# Mutants of a minibinder against chemotaxis protein CheW

The target is the bacterial chemotaxis protein CheW: MEEYQLVVFRLGKEEYGVDIAKVQEIVRIQEITRIPQAPSFVEGIVNLRGKIIPIVDLKKRFNLEGEEVSERDKRVIVVNVSNQTIGIVVDSVSEIIRISREDIEPPPPIVAGIEAAYIEGVGKIDKRLIILLNIEKILTEKEKEEIKALKVS

The starting minibinder is: RTKAELLRELIEEYISEGAKKIQITIIFNGEPIAVVDYKDLEITVDKNGISYVRPKGAKKKYILLLIEIVDPNENGIPQINLYSTEEVEVQ

Folding the sequences together gives this model.
Amino acid sequence: MEEYQLVVFRLGKEEYGVDIAKVQEIVRIQEITRIPQAPSFVEGIVNLRGKIIPIVDLKKRFNLEGEEVSERDKRVIVVNVSNQTIGIVVDSVSEIIRISREDIEPPPPIVAGIEAAYIEGVGKIDKRLIILLNIEKILTEKEKEEIKALKVS
Amino acid sequence: RTKAELLRELIEEYISEGAKKIQITIIFNGEPIAVVDYKDLEITVDKNGISYVRPKGAKKKYILLLIEIVDPNENGIPQINLYSTEEVEVQ
Repeated sequence: MEEYQLVVFRLGKEEYGVDIAKVQEIVRIQEITRIPQAPSFVEGIVNLRGKIIPIVDLKKRFNLEGEEVSERDKRVIVVNVSNQTIGIVVDSVSEIIRISREDIEPPPPIVAGIEAAYIEGVGKIDKRLIILLNIEKILTEKEKEEIKALKVS
Repeated sequence: RTKAELLRELIEEYISEGAKKIQITIIFNGEPIAVVDYKDLEITVDKNGISYVRPKGAKKKYILLLIEIVDPNENGIPQINLYSTEEVEVQ
């Protein structure tokens, strides 16, 4: 396939995309069990059908500013990356789109205040700018280890 | 694991928890095109592992791309949104 299929979501006023092949499901935000001493962008964990899933707040991860969004509008995108399942909290989920790889450009050094290391590319479709996240790099290896250690009881 | 297997597991879990109905909404290219109870939804997988959903009796089936678990409605009925961007005529 010469196309991506992206799940499009919002963080503040900007639109982001993640490869649908990495997405397990989308759920409503649930009661999150906080983990003492977790990094600030780790909201905590939820129990998703018997599996303990860490929940990451991308606005905090990327130090983004924006209007507070109602809990009713927020979603958790459950993603599978490498050998981990994590939930990412987003302000809303808009749609699934198809975008040609030809319409995806390499990220500039910084886009939307986010370093290029977290971004696979920037796509344009119908005058919309969609920032394609590198979901594999949202957490560093050290952070992944810290989260695993926090889940041990 | 296919999307069809995940959907069946979700349905079975709701039923094991006592649900009598599950509202399934099929969203095709961003538009809701069908709202059915789970009993009226056919779920299939083809030889290539592609998952499909079809309202019972419909002339078209839809590639199941994404499952969204939504809060129960006003009557406490569990809700699931199913997203698709491709449809196939049923022969």

All structures and binding changes here are computed rather than measured, and reflect how a structure prediction model rates each mutant's interface.

## L66K

Would the binder be predicted to bind better or worse after L66K? Far worse.

In the starting design, which serves as the baseline, Leu66 on the binder's sixth strand rests against the target's Val23, Ile26 and Ile96. With lysine there, the model cannot place the binder with confidence, so there are no new contacts to compare. The likely problem is the cost of burying a charge among nonpolar side chains. Leu66 stays.

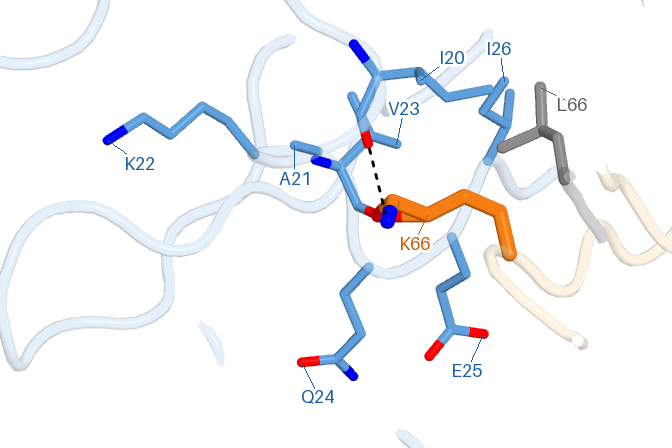
The binder's L66K mutation beside target residues Ile20 through Ile26, with the old side chain in gray, the new one in orange and the target's residues in blue. These views use one predicted model apiece and draw its polar contacts as dashes; a bond that most other predictions lack is treated as absent in the text.

## D71I

Is the D71I mutant expected to be a worse binder than the baseline? No, it should bind about the same.

Asp71, in a binder loop, lies against the target's Arg28 and forms a salt bridge with it. Isoleucine keeps the contact without the charge, and elsewhere the backbone of binder Thr85 loses a hydrogen bond to target Arg98. Neither lost interaction appears essential, and the baseline is unchanged.

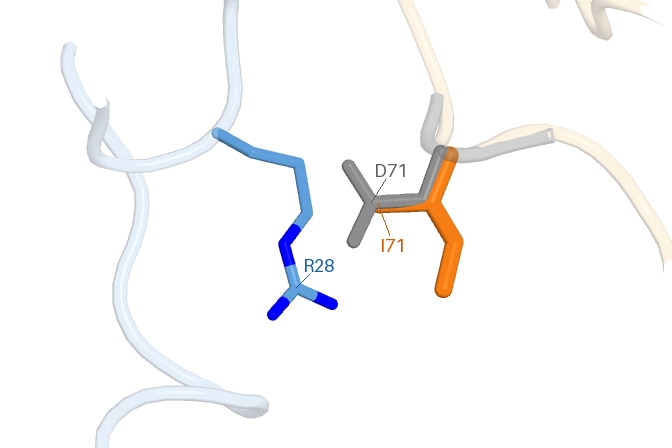
The D71I mutation with the target's Arg28.

## V70E

Going by predicted binding, is V70E one to keep or toss? Keep it, since modelled binding improves.

The binder's loop residue Val70 has no consistent contact with the target, whereas glutamate forms a salt bridge with target Arg28. An idle side chain thus becomes a charge partner, which probably explains the gain, even though the backbone hydrogen bond from binder Thr85 to target Arg98 disappears. This mutant becomes the baseline.

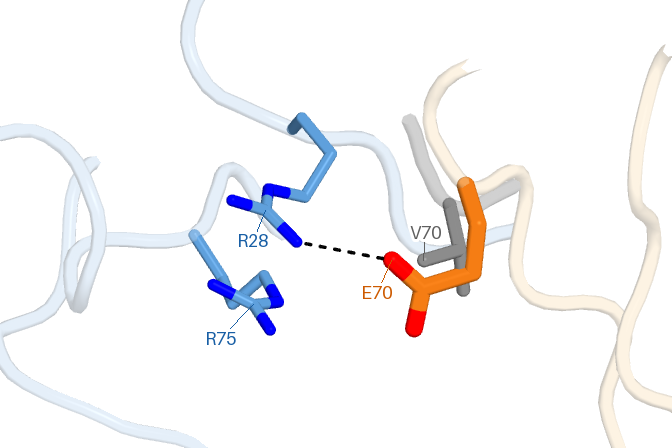
The V70E mutation with the target's Arg28 and Arg75.

## I69D

Is the I69D mutant predicted to hold the target more tightly or more loosely than the baseline does? Neither; it should bind about as well.

Ile69, on the binder's sixth strand, makes a backbone hydrogen bond with target Ile26 and touches target Val27. Aspartate preserves both and adds a salt bridge to target Arg28, but binder Glu70 loses its own, suggesting that one acid merely replaces another. Binder Tyr14 also gains a hydrogen bond to that arginine, and binder Leu66 reaches target Glu25, with no net benefit. Ile69 is retained.

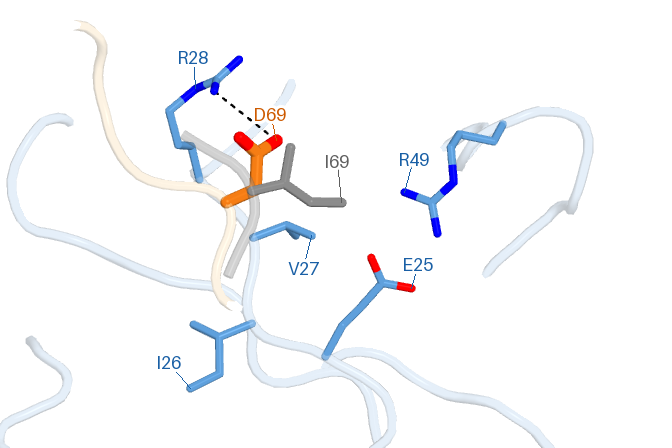
The I69D mutation with the target's Glu25, Ile26, Val27, Arg28 and Arg49.

## D71G

In which direction, if any, does computed binding move with D71G? It shows no real shift.

Glycine removes the salt bridge between binder Asp71 and target Arg28 and makes no lasting contact itself. Meanwhile, binder Ile69 gains a hydrogen bond between its backbone and that of Arg28, and binder Leu6 parts from target Gln24. These changes may offset one another, and as with D71I, the charge at position 71 looks dispensable. The baseline keeps Asp71.

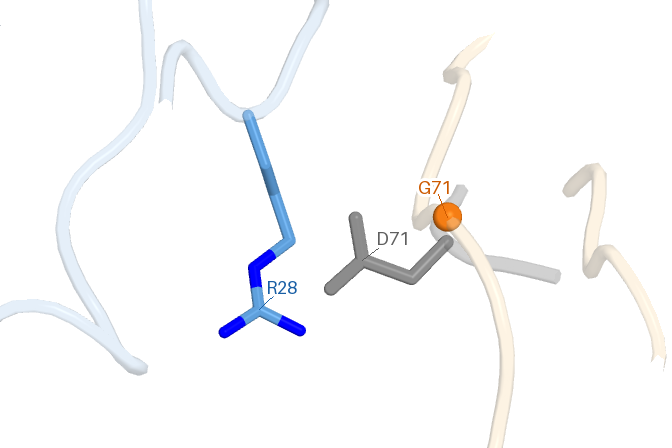
The D71G mutation with the target's Arg28.

## K3L

Would predicted binding be better or worse after K3L? Worse, apparently.

From the binder's first helix, Lys3 donates hydrogen bonds to the backbone of target Val23 and Gln24. Leucine has no side-chain donor and only grazes Gln24. The helix seems to lose a polar anchor without receiving useful packing in return, so Lys3 stays.

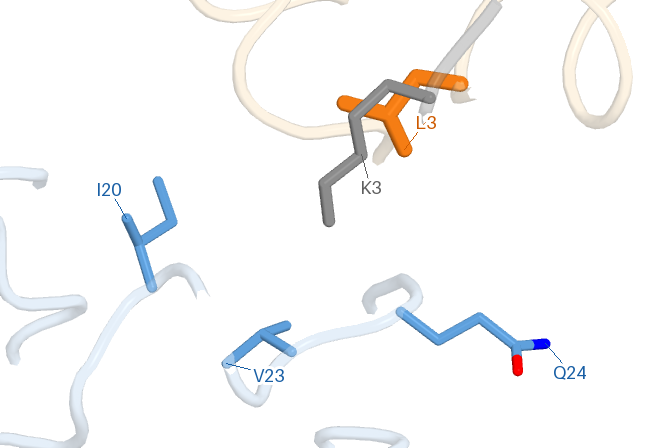
The K3L mutation with the target's Ile20, Val23 and Gln24.

## L66M

Does L66M make a worse binder than the baseline in the model? Yes, predicted binding weakens.

Like binder Leu66, methionine sits against target Ile26 and Ile96, but it exchanges the contact with target Val23 for one with Val7. Both side chains are nonpolar, so hydrophobicity alone seems insufficient here. Branched leucine may fit the patch more closely than the longer, more flexible methionine. The mutation is dropped.

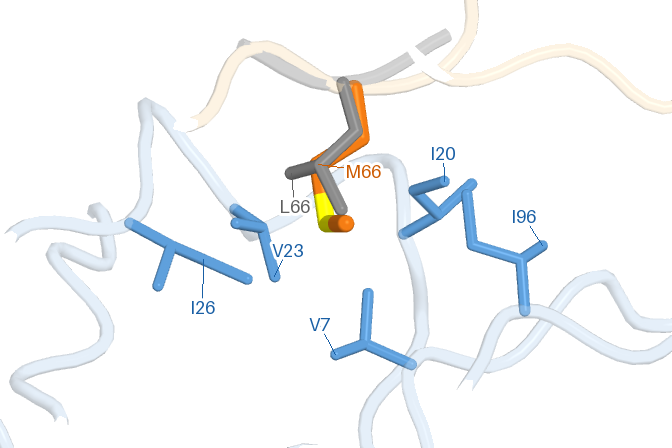
The L66M mutation with the target's Val7, Ile20, Val23, Ile26 and Ile96.

## T85W

Keep or toss T85W, as far as modelled binding goes? Either would do, as the prediction hardly moves.

Thr85, in a binder loop, hydrogen-bonds to target Gln5 and Arg98. Tryptophan instead spreads across the target's Gln5, Ile96, Ile97 and Arg98, and binder Leu66 picks up target Ile20. However, the binder's Glu68, Glu70 and Glu86 lose their salt bridges to the target's Arg75, Arg28 and Arg98, respectively. The added packing plausibly balances the polar losses. The baseline retains Thr85.

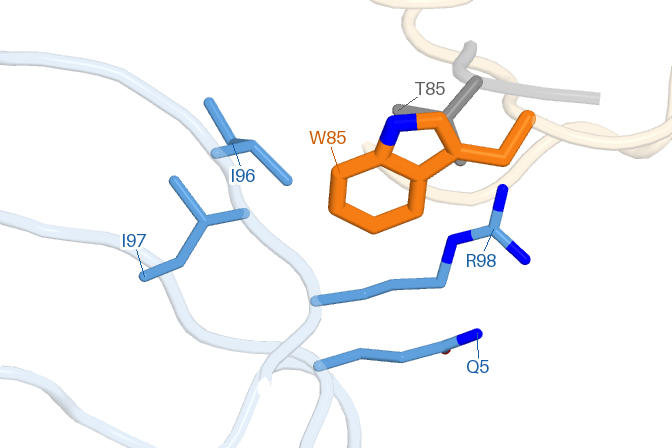
The T85W mutation with the target's Gln5, Ile96, Ile97 and Arg98.

## L10I

Should the L10I mutant bind more tightly or more loosely than the baseline? More tightly, according to the prediction.

Leu10, on the binder's first helix, leans on target Arg49, and isoleucine does the same, so the contacts do not explain the gain. Isoleucine branches closer to the backbone and might fit the arginine's nonpolar stem better, but that is conjecture. L10I joins V70E in the baseline.

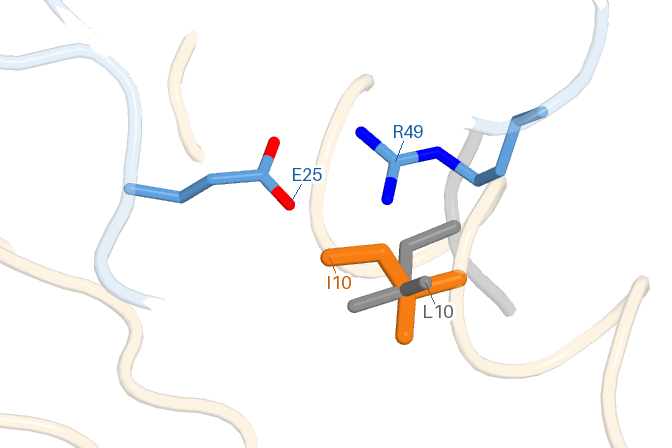
The L10I mutation with the target's Glu25 and Arg49.

## I67Y

Which way, if at all, does predicted binding go with I67Y? Steeply downward.

Ile67, on the binder's sixth strand, pairs its backbone with that of target Ile26. Tyrosine keeps this hydrogen bond and both touches and hydrogen-bonds to target Glu25. Binder Leu65 and Leu66 gain contacts with target Gln5 and Glu25, respectively, while binder Leu6 loses target Gln24. These changes do not readily account for so large a fall, though the bulky ring may disturb how the helix sits. Ile67 stays.

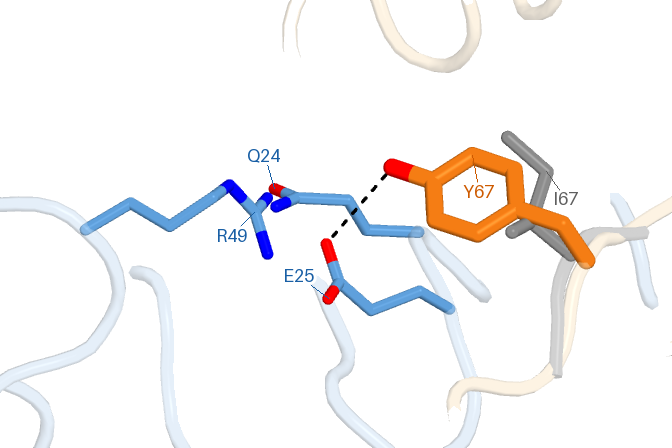
The I67Y mutation with the target's Gln24, Glu25 and Arg49.

## E68R

Would the binder be expected to bind better or worse after E68R? Worse.

Glu68, also on the binder's sixth strand, lies against target Ile26 and forms a salt bridge with target Arg75. Arginine still meets Ile26 and adds packing and a hydrogen bond to the backbone at target Val93, but it brings a positive charge close to Arg75. Binder Glu70 also loses its bridge to target Arg28. Repulsion probably outweighs the new contacts, and the mutation is set aside.

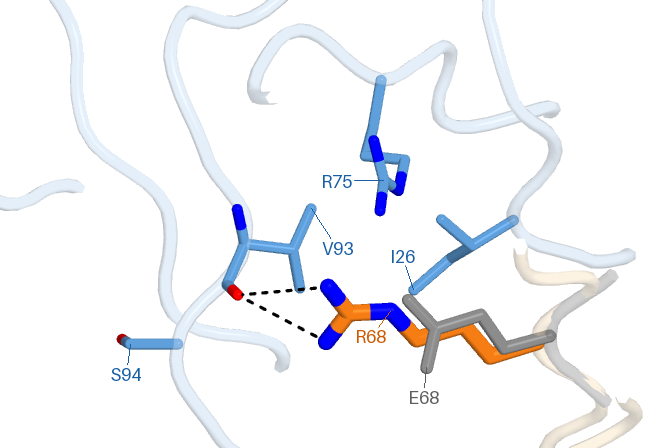
The E68R mutation with the target's Ile26, Arg75, Val93 and Ser94.

## I10R

Is the I10R mutant predicted to be a poorer binder than the baseline? Yes, it is expected to bind less well.

Arginine preserves the packing of binder Ile10 against target Arg49 and gains a salt bridge to target Glu25, while binder Glu13 forms one with Arg49. Yet the new side chain also puts its positive charge beside that of Arg49, which may cost more than the bridges return. Ile10 remains.

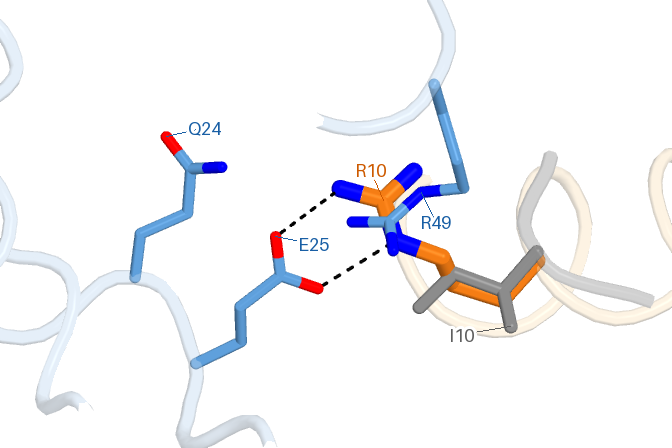
The I10R mutation with the target's Gln24, Glu25 and Arg49.

## I10V

On computed binding alone, should I10V be kept or tossed? Either, because predicted binding is essentially unaffected.

Valine rests on target Arg49 just as binder Ile10 does. It is smaller but also branches at the beta carbon, which fits the idea that this shape suits the site better than leucine or arginine. With no gain on offer, the baseline keeps Ile10.

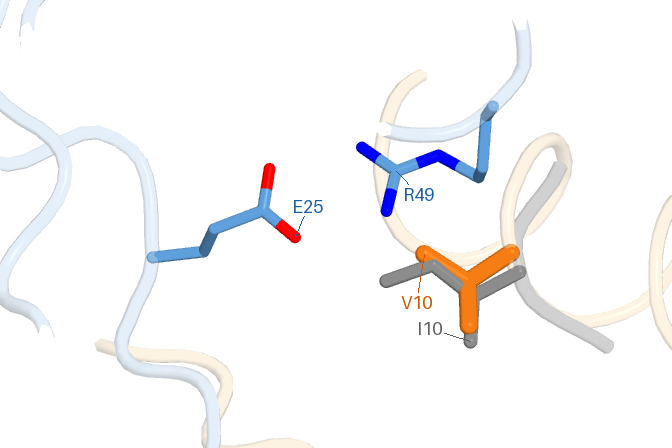
The I10V mutation with the target's Glu25 and Arg49.

## E13Y

Does the model have the E13Y mutant binding more tightly or more loosely than the baseline? It predicts tighter binding.

Glu13, on the binder's first helix, touches target Arg49 without forming a steady salt bridge in the baseline. Tyrosine meets the same residue, and binder Arg1 gains a hydrogen bond to target Gln24. An aromatic ring offers arginine a broad face and a possible cation–pi interaction, which may underlie the improvement. E13Y is carried forward with V70E and L10I.

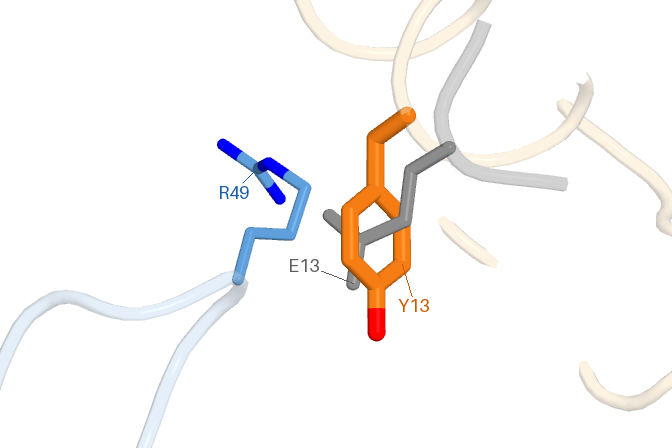
The E13Y mutation with the target's Arg49.

## L66F

What is the direction of any change in modelled binding with L66F? Downward, by a wide margin.

Phenylalanine keeps the contacts of binder Leu66 with target Ile26 and Ile96 and reaches target Val7 and Ile20, but like methionine it gives up Val23. Binder Lys3 also loses its hydrogen bond to the backbone of target Gln24. The ring is probably too large to settle in without shifting its neighbors. Leu66 stays.

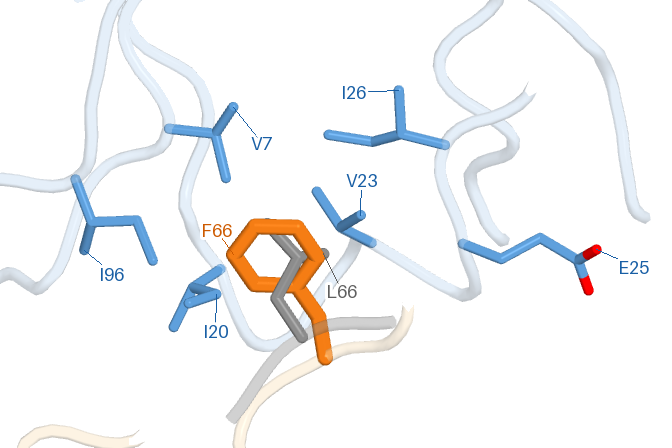
The L66F mutation with the target's Val7, Ile20, Val23, Glu25, Ile26 and Ile96.

## E68I

Would E68I make predicted binding better or worse? Neither, it should be similar.

Isoleucine forfeits the salt bridge from binder Glu68 to target Arg75 but still covers target Ile26, and binder Leu66 gains contact with target Ile20. Taken with E68R, this suggests that the position can do without a negative charge but tolerates a positive one poorly. Glu68 is retained.

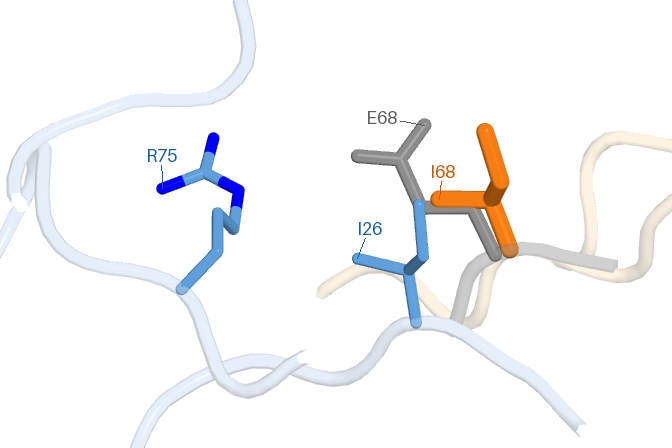
The E68I mutation with the target's Ile26 and Arg75.

## The design with L10I, E13Y and V70E

The best design overall carries these three mutations, has a confidently modelled interface and is predicted to bind far better than the start: RTKAELLREIIEYYISEGAKKIQITIIFNGEPIAVVDYKDLEITVDKNGISYVRPKGAKKKYILLLIEIEDPNENGIPQINLYSTEEVEVQ

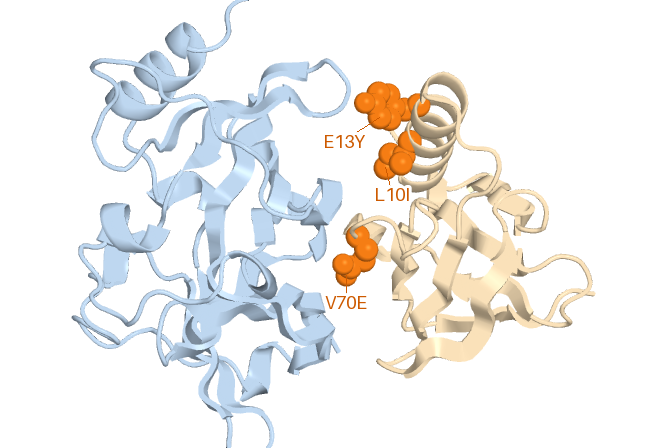
The whole final complex, with CheW in pale blue, the binder in pale orange and the side chains that differ from the start as orange spheres.

## What CheW wants from a binder

The predictions favor a binder strand whose Ile67 and Ile69 pair with the backbone of target Ile26, and whose Leu66 fits against target Val23, Ile26 and Ile96. On the binder's first helix, they favor Lys3 as a donor to the backbone of target Val23 and Gln24, with isoleucine or valine at position 10 and tyrosine at position 13 against target Arg49. They also favor glutamate at binder position 70, which in the final design bridges to both Arg28 and Arg75 of the target.

Binder positions 69, 71 and 85 tolerate the substitutions tried, and position 68 accepts glutamate or isoleucine. The predictions argue against a charged, more flexible or bulkier replacement for Leu66, tyrosine at position 67, loss of the donor at position 3, and positive charge at positions 10 and 68, where the binder faces the target's arginines.